Researcher: How does a small helical binder grip a row of strands where exposed hydrophobic side chains lie among polar and positively charged ones? The target is a Sphingomonadaceae protein containing a type VII secretion system EssD-like domain.

Target sequence: MRRNGYTFDLDAIGRTKDVQGTINRGNPNARARREQSRAGLPDRRPTDDGGHFIAVRFNGPAEDFNHFAQDANFNRGAYRTIEDRWDKAEKAGKRVDVRIMAFYLGQSKRPSQIVVSYEVNGILYRRSFPNERQEKPNAKR

Starting minibinder, 86 residues: MKLFSFKSSKDKKILKKLKKKLEKILKKQLKKNGGNIEKAFDAVYIILQKLMKYFNNDYDDDDSNIFYDLMVYLWDLKNKYEKKSR

Folding the sequences together gives this model.
């Protein structure tokens, strides 16, 4: 399905598995508190955020398929870092194309891995995140 | 020069070999699970996630991240199996 310039592919049990589009600001949506609070039930953890595949500031749709149960540390750390890169690039007039893939184990409504790629100025960036608290690397922060 | 820092034709060869190994493991898991696509791919994803944790790879690196490429490969492969089974 397509919303706000983004294409969302859902699997047979209604879990969002693939999101693609060009970062835009369109008409900013209000936060969808119900959809955020319900993301990933019944497999959501008490400490999860109701994360967005595409953030509100990028015209992410308010519908439930744009939300997932996301480790709060991951949401507020590593995921926000790449979103801030998108924000900076788009504000500088650069096109930012993104693809976000969510991996699930069994029938869980909570993704176990989030895999992101994005292209800025013809350069492809690739990131893979466990949907867990991000551990500090021995050699890198 | 460290082997883990190569962005070269050698890295592409390693990726190709790992893809073949993952596909062999997948075929064994399909046979073990009676052709159940979901269970077979779950087993392969778990193996790959353990390897990522064991090698302590930095996923902020935007260079030839072999594990990122393997995850995408498995993603595409699973889609092919699901399409053919329908």
């Amino acid at each position: 399905m397509r919303r706000n310039g983004y294409t969302f592919d859902l699997d047979a049990i209604g879990r969002t598995k693939d999101v693609q589009g060009t970062i835009n600001r369109g008409n900013p949506n209000a936060r969808a508190r119900r959809e955020q609070s319900r993301a990933g039930l019944p497999d959501r953890r008490p400490t999860d955020d109701g994360g967005h595949f595409i953030a509100v500031r990028f015209n992410g749709p308010a519908e439930d398929f744009n939300h997932f149960a996301q480790d709060a540390n991951f949401n507020r750390g590593a995921y926000r870092t790449i979103e801030d890169r998108w924000d900076k690039a788009e504000k500088a007039g650069k096109r930012v194309d993104v693809r976000i893939m969510a991996f699930y184990l069994g029938q869980s409504k909570r993704p176990s891995q989030i895999v992101v790629s994005y292209e800025v100025n013809g350069i492809l960036y690739r990131r893979s995140f466990p949907n867990e608290r991000q551990e500090k690397p021995n050699a890198k922060r | 020069m460290k082997l883990f820092s190569f962005k070269s034709s050698k890295d592409k060869k390693i990726l190709k070999k790992l893809k073949k190994k993952l596909e062999k493991i997948l075929k064994k898991q399909l046979k073990k699970n009676g052709g159940n696509i979901e269970k077979a791919f779950d087993a392969v994803y778990i193996i790959l996630q353990k390897l990522m944790k064991y090698f302590n790879n930095d996923y902020d690196d935007d260079d030839s991240n072999i594990f990122y490429d393997l995850m995408v490969y498995l993603w595409d492969l699973k889609n092919k199996y699901e399409k053919k089974s329908r």

Modeller: It has to cover the greasy patches while giving buried polar groups partners. All structures and binding effects here are computed predictions, not measurements.

Researcher: Take the binder swaps K53->E + D69->K + E82->Y. D69 forms a salt bridge with target R126, E82 grazes target K17, and K53 has no steady partner.

Modeller: The calculation strongly disfavors this candidate and finds no reliable pose. Lysine may repel target R126, but the three swaps cannot be separated.

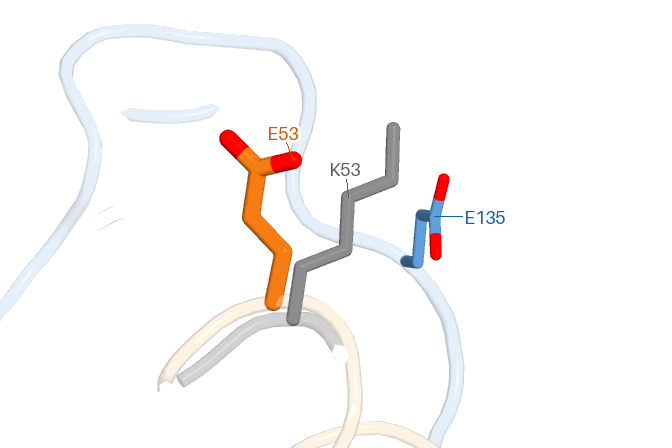
K53->E near target E135, overlaid on the earlier pose, with the old side chain gray, the new one orange and target residues blue. Only one of the repeated predictions is pictured each time, with dashes for its possible hydrogen bonds; some don't hold up in repeat predictions, and the text doesn't count them.

Researcher: What about D42->W + N56->F + W75->I? D42 touches target L105 and hydrogen-bonds to the G106 backbone. W75 covers target K17, D18, M101 and F103, while N56 is free.

Modeller: The predicted effect is strongly negative, with no dependable placement. Plausibly, isoleucine covers too little of that patch and tryptophan cannot replace aspartate's hydrogen bond.

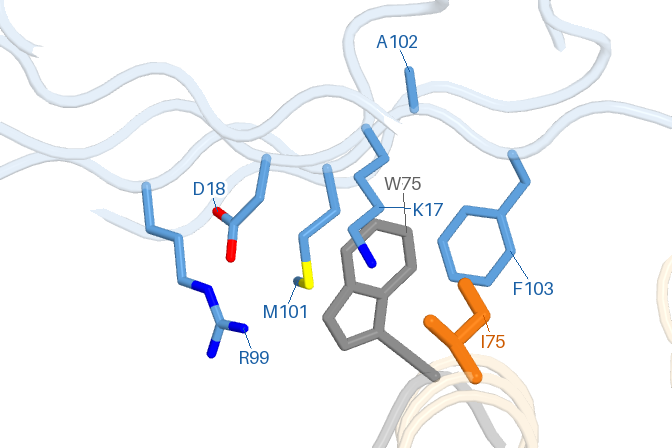
W75->I overlaid on the earlier pose, near target K17, D18, M101 and F103.

Researcher: And D42->I + Y45->F + D62->E? Besides D42's contacts, Y45 rests on target F103 and D62 brushes target R126 and R127.

Modeller: This is expected to be a weaker binder, again with an uncertain pose. Removing two hydrogen-bonding groups from helix 2 may be the cost.

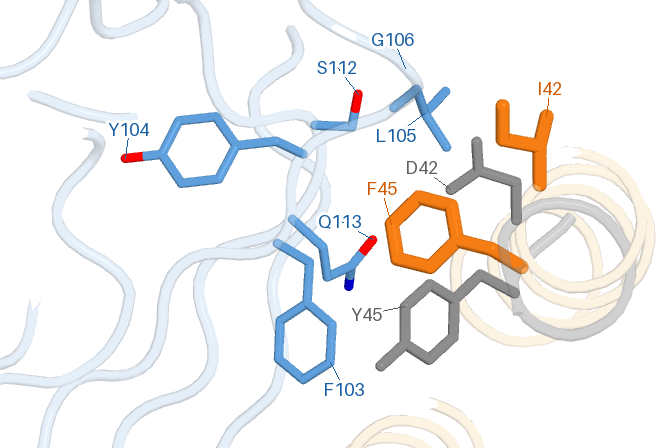
Y45->F + D42->I beside target F103, L105, G106 and S112.

Researcher: What of L3->K + F4->T + Q49->L? Only Q49 has a steady contact, a hydrogen bond to target Q113.

Modeller: The calculation favors it, so it becomes the baseline. L49 only skims target S112 and Q113, and K3 and T4 have no steady partners. Binder F41 gains packing on target F103, while binder E38 loses its salt bridge to target R15. These contacts do not clearly explain the gain.

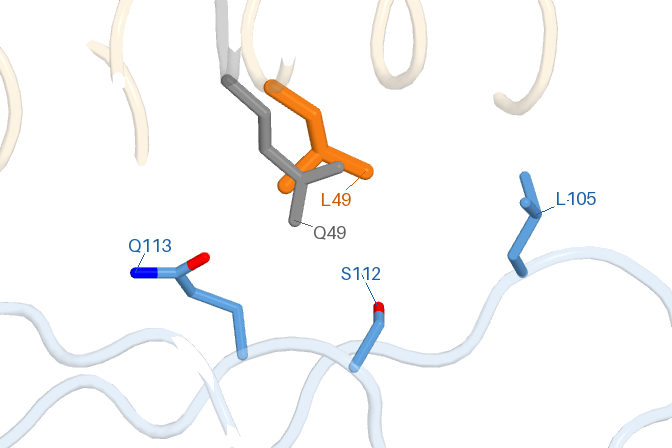
Q49->L near target L105, S112 and Q113.

Researcher: How about N57->F + M71->S? N57 is free, and M71 lies against target F103, Q113 and V115.

Modeller: The pair is predicted to be advantageous and is carried forward. F57 grazes target P137. S71 still touches target F103 and hydrogen-bonds to Q113, as binder Y45 now does too. A small hydroxyl may suit that glutamine better than methionine, though neither swap is isolated.

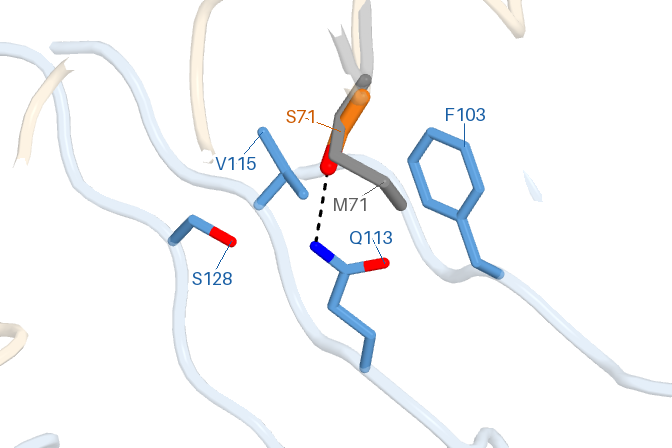
M71->S among target F103, Q113, V115 and S128.

Researcher: Consider M52->W + Y68->H. M52 touches target Q113 and P130, and Y68 spans target V115, V116, S117, R126 and R127.

Modeller: A much weaker binder is expected. W52 adds target S128 and F129, and H68 hydrogen-bonds to target S117 and the V116 backbone. However, binder Y45 and L49 stop packing on target S112, so the new rings may disturb the overall fit.

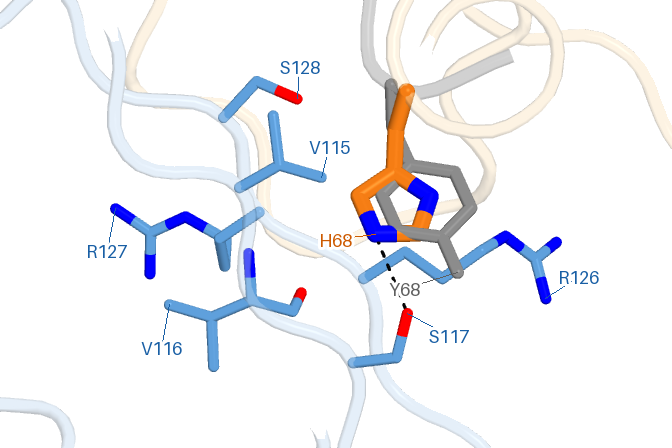
Y68->H beside target V115, V116, S117, R126 and R127.

Researcher: What happens with D58->Y + S71->M? D58 rests on target P137, and S71 meets target F103 and Q113.

Modeller: They are predicted to be very damaging. Y58 adds target E135 and M71 regains target V115, but binder positions 45 and 71 both lose their hydrogen bonds to target Q113. The extra packing apparently does not compensate.

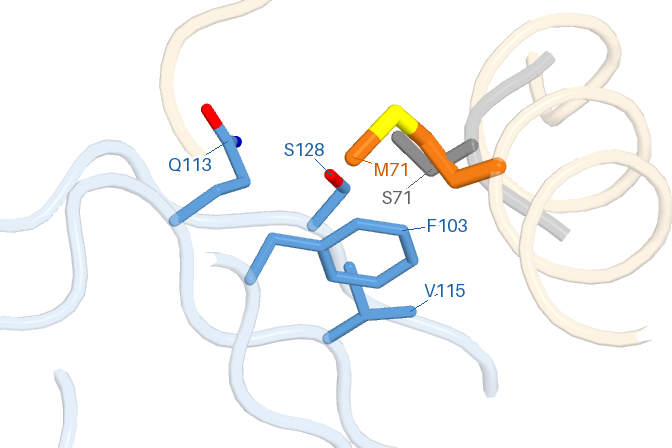
S71->M near target F103, Q113 and V115.

Researcher: And N65->Q alone? N65 leans on target R126.

Modeller: It is predicted to be tolerated, with no real change, and the baseline stays. Q65 adds a hydrogen bond to target R126, perhaps offset by binder F41 and D58 losing their packing.

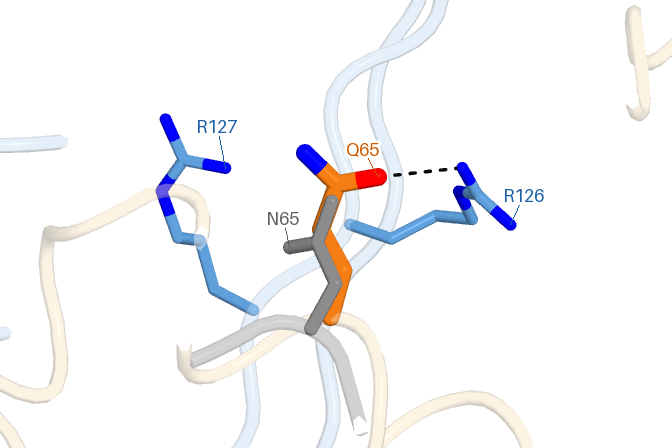
N65->Q beside target R126 and R127.

Researcher: What about K53->R + D58->Y + S71->M? K53 is free, D58 touches target P137, and S71 bonds to target Q113.

Modeller: The calculation heavily disfavors it. The pose shifts, R53 and Y58 find no steady partners, and M71 touches target F103 and V115. The same two hydrogen bonds to target Q113 vanish again, suggesting that they matter.

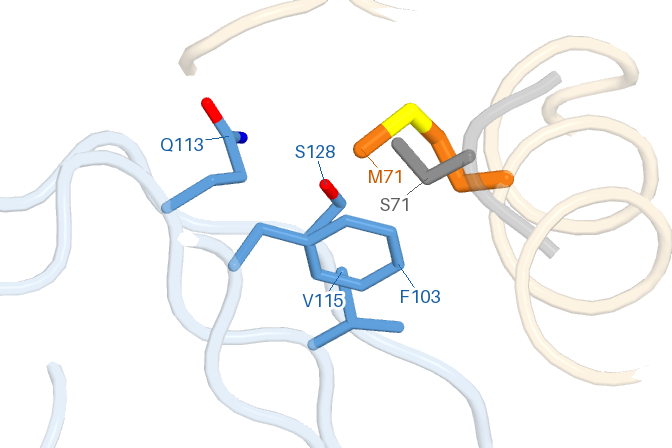
S71->M with target F103, Q113, V115 and S128.

Researcher: Take Y54->E + N56->G + Y59->D. Y54 is free, N56 skims target residues E135 to N138, and Y59 lies on target F129, P130 and Q134.

Modeller: The predicted effect is negative. None of the replacements holds a steady contact. Losing the ring over a phenylalanine and a proline is a likely contributor.

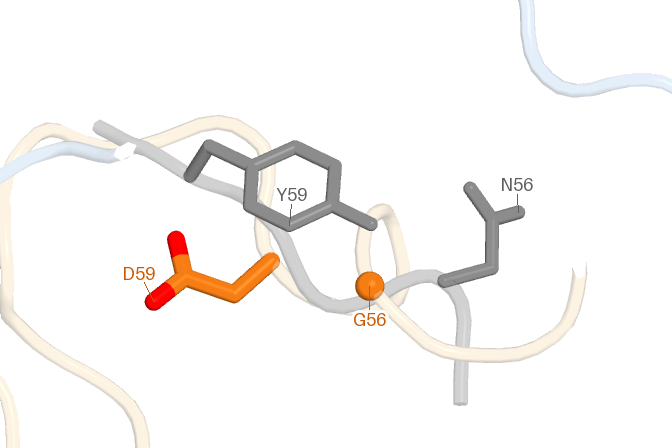
Y59->D + N56->G, with the old binder overlaid on the new pose and no target residue close enough to draw.

Researcher: How does D60->H + Y68->F + D69->Q fare? D60 forms salt bridges with target R85 and R127, D69 forms one with target R126, and Y68 covers the strands beside it.

Modeller: It is expected to bind far more weakly, in a shifted pose. H60 has just a backbone hydrogen bond to target R127, F68 touches only target S128, and Q69 has no steady partner. Removing two acids facing arginines probably contributes.

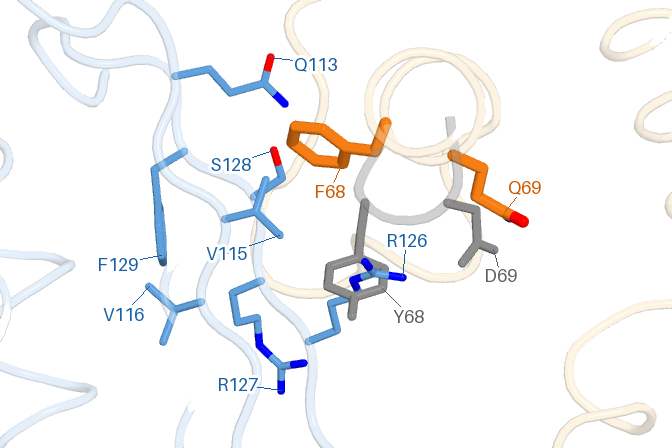
Y68->F + D69->Q near target V115, R126, R127 and S128.

Researcher: And Y45->H? Y45 contacts target F103, Y104, L105 and S112, and hydrogen-bonds to Q113.

Modeller: This is expected to be a stronger binder and becomes the baseline. H45 still packs on target F103 and L105, and hydrogen-bonds to both S112 and Q113. A compact ring with two nitrogens seems to suit this partly polar spot. Binder N56 also gains a backbone hydrogen bond with target N138.

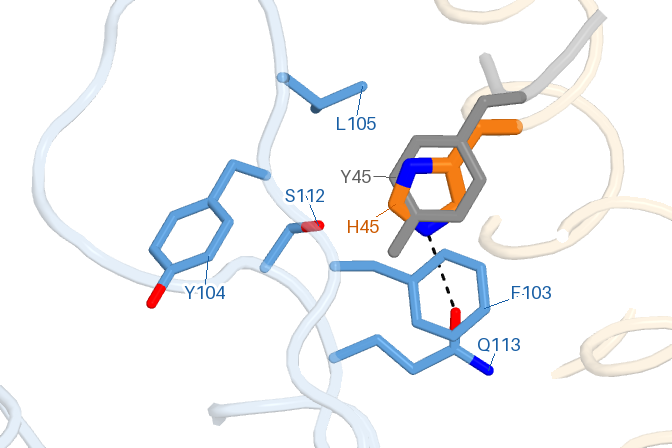
Y45->H among target F103, L105, S112 and Q113.

Researcher: What of D42->L + N56->V + Y68->S? D42 bonds to the target's G106 backbone, N56 to its K136 and N138 backbone, and Y68 to its S117 while covering the neighboring strands.

Modeller: The predicted damage is severe, and no trustworthy pose emerges. Serine cannot cover what tyrosine does, and the two hydrophobic side chains cannot hydrogen-bond. Any of these could be responsible.

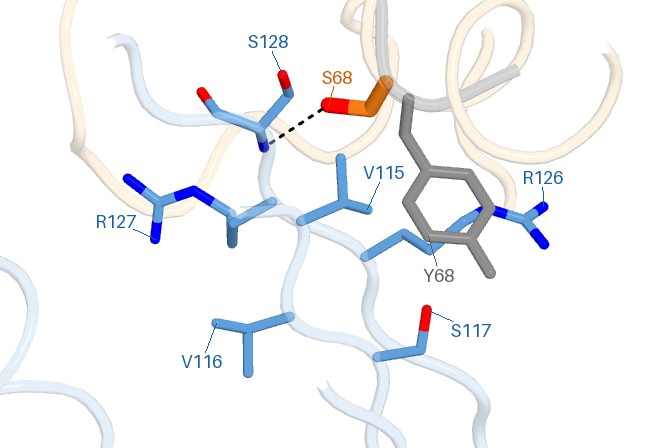
Y68->S near target V115, S117, R126 and R127.

Researcher: What does D58->Y do alone, where D58 touches target P137?

Modeller: The calculation disfavors it. Y58 packs on target Q134 instead, while binder N56, Y59 and D60 lose contacts with target N138, P130 and R85, respectively. The bulky ring probably unsettles the loop, so it may share the blame where it accompanies S71->M.

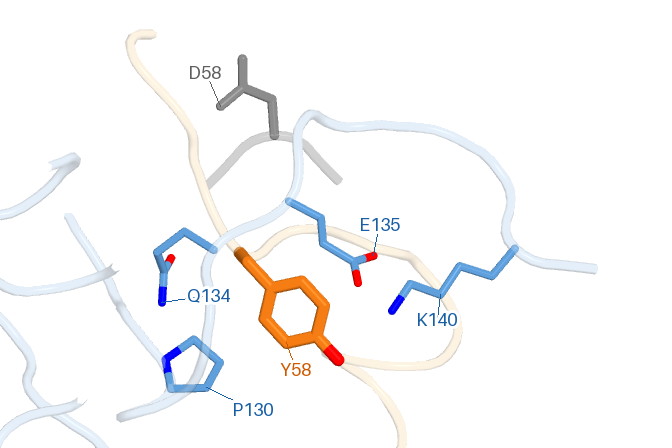
D58->Y near target P130, Q134 and E135, with the old binder overlaid on the new pose.

Researcher: How about D61->L + Y68->H? D61 brushes target R127, and Y68 has its broad packing and its bond to target S117.

Modeller: The predicted effect is negative. L61 also just brushes target R127, while H68 loses target V116 and the S117 hydrogen bond. Binder N56 and D58 lose contacts too. Histidine may be too small here, though it never appears alone.

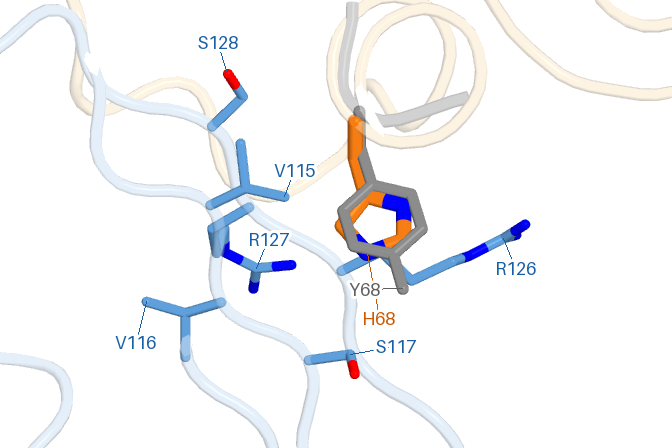
Y68->H near target V115, V116, S117 and R126.

Researcher: And Y59->Q + D60->Y? Y59 covers target F129, P130 and Q134, and D60 pairs with target R85 and R127.

Modeller: Weaker binding is predicted. Q59 only grazes target R127 and S128. Y60 packs on target F129 and bonds through the backbone to R127, but the salt bridges are gone. Moving the ring along apparently cannot replace a ring and an acid together.

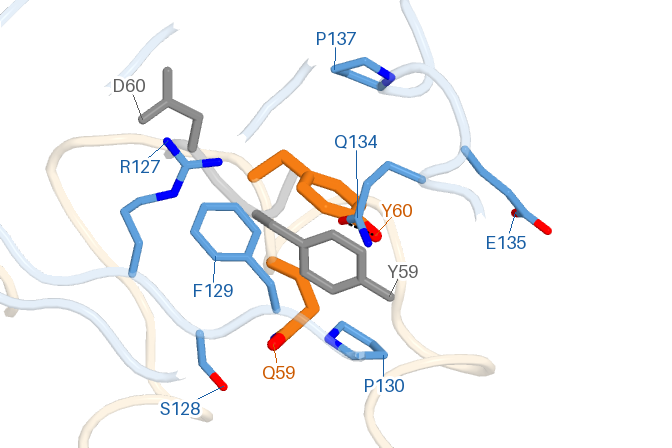
D60->Y + Y59->Q near target R127, F129, P130 and Q134.

Researcher: Which design comes out best overall?

Modeller: The one carrying L3->K + F4->T + Y45->H + Q49->L + N57->F + M71->S. It is predicted to bind far better than the start, with a confidently modelled interface.

Final sequence: MKKTSFKSSKDKKILKKLKKKLEKILKKQLKKNGGNIEKAFDAVHIILLKLMKYFNFDYDDDDSNIFYDLSVYLWDLKNKYEKKSR

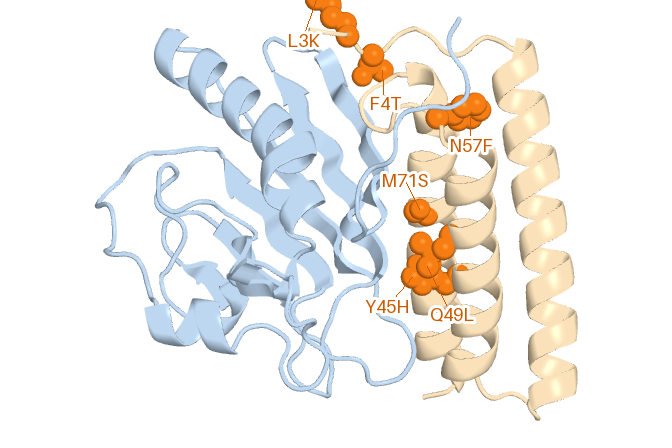
The final complex, with the target pale blue, the binder pale orange and side chains that differ from the start as orange spheres.

Researcher: So what does this target want?

Modeller: The predictions favor compact hydrogen-bonding side chains around target Q113: histidine at binder position 45 and, less certainly, serine at 71. They favor broad aromatics elsewhere, with binder Y68 over target V115 and R126, W75 over M101 and F103, and Y59 over F129 and P130. Binder D60 and D69 answer the target's arginines, while D42 and N56 bond to its backbone.

They argue against removing those acids, shrinking those three aromatics, or putting tyrosine at binder position 58. Only the swaps at 45, 58 and 65 appear alone, so the rest is inferred from combinations. Added contacts seem of little use when they cost existing ones.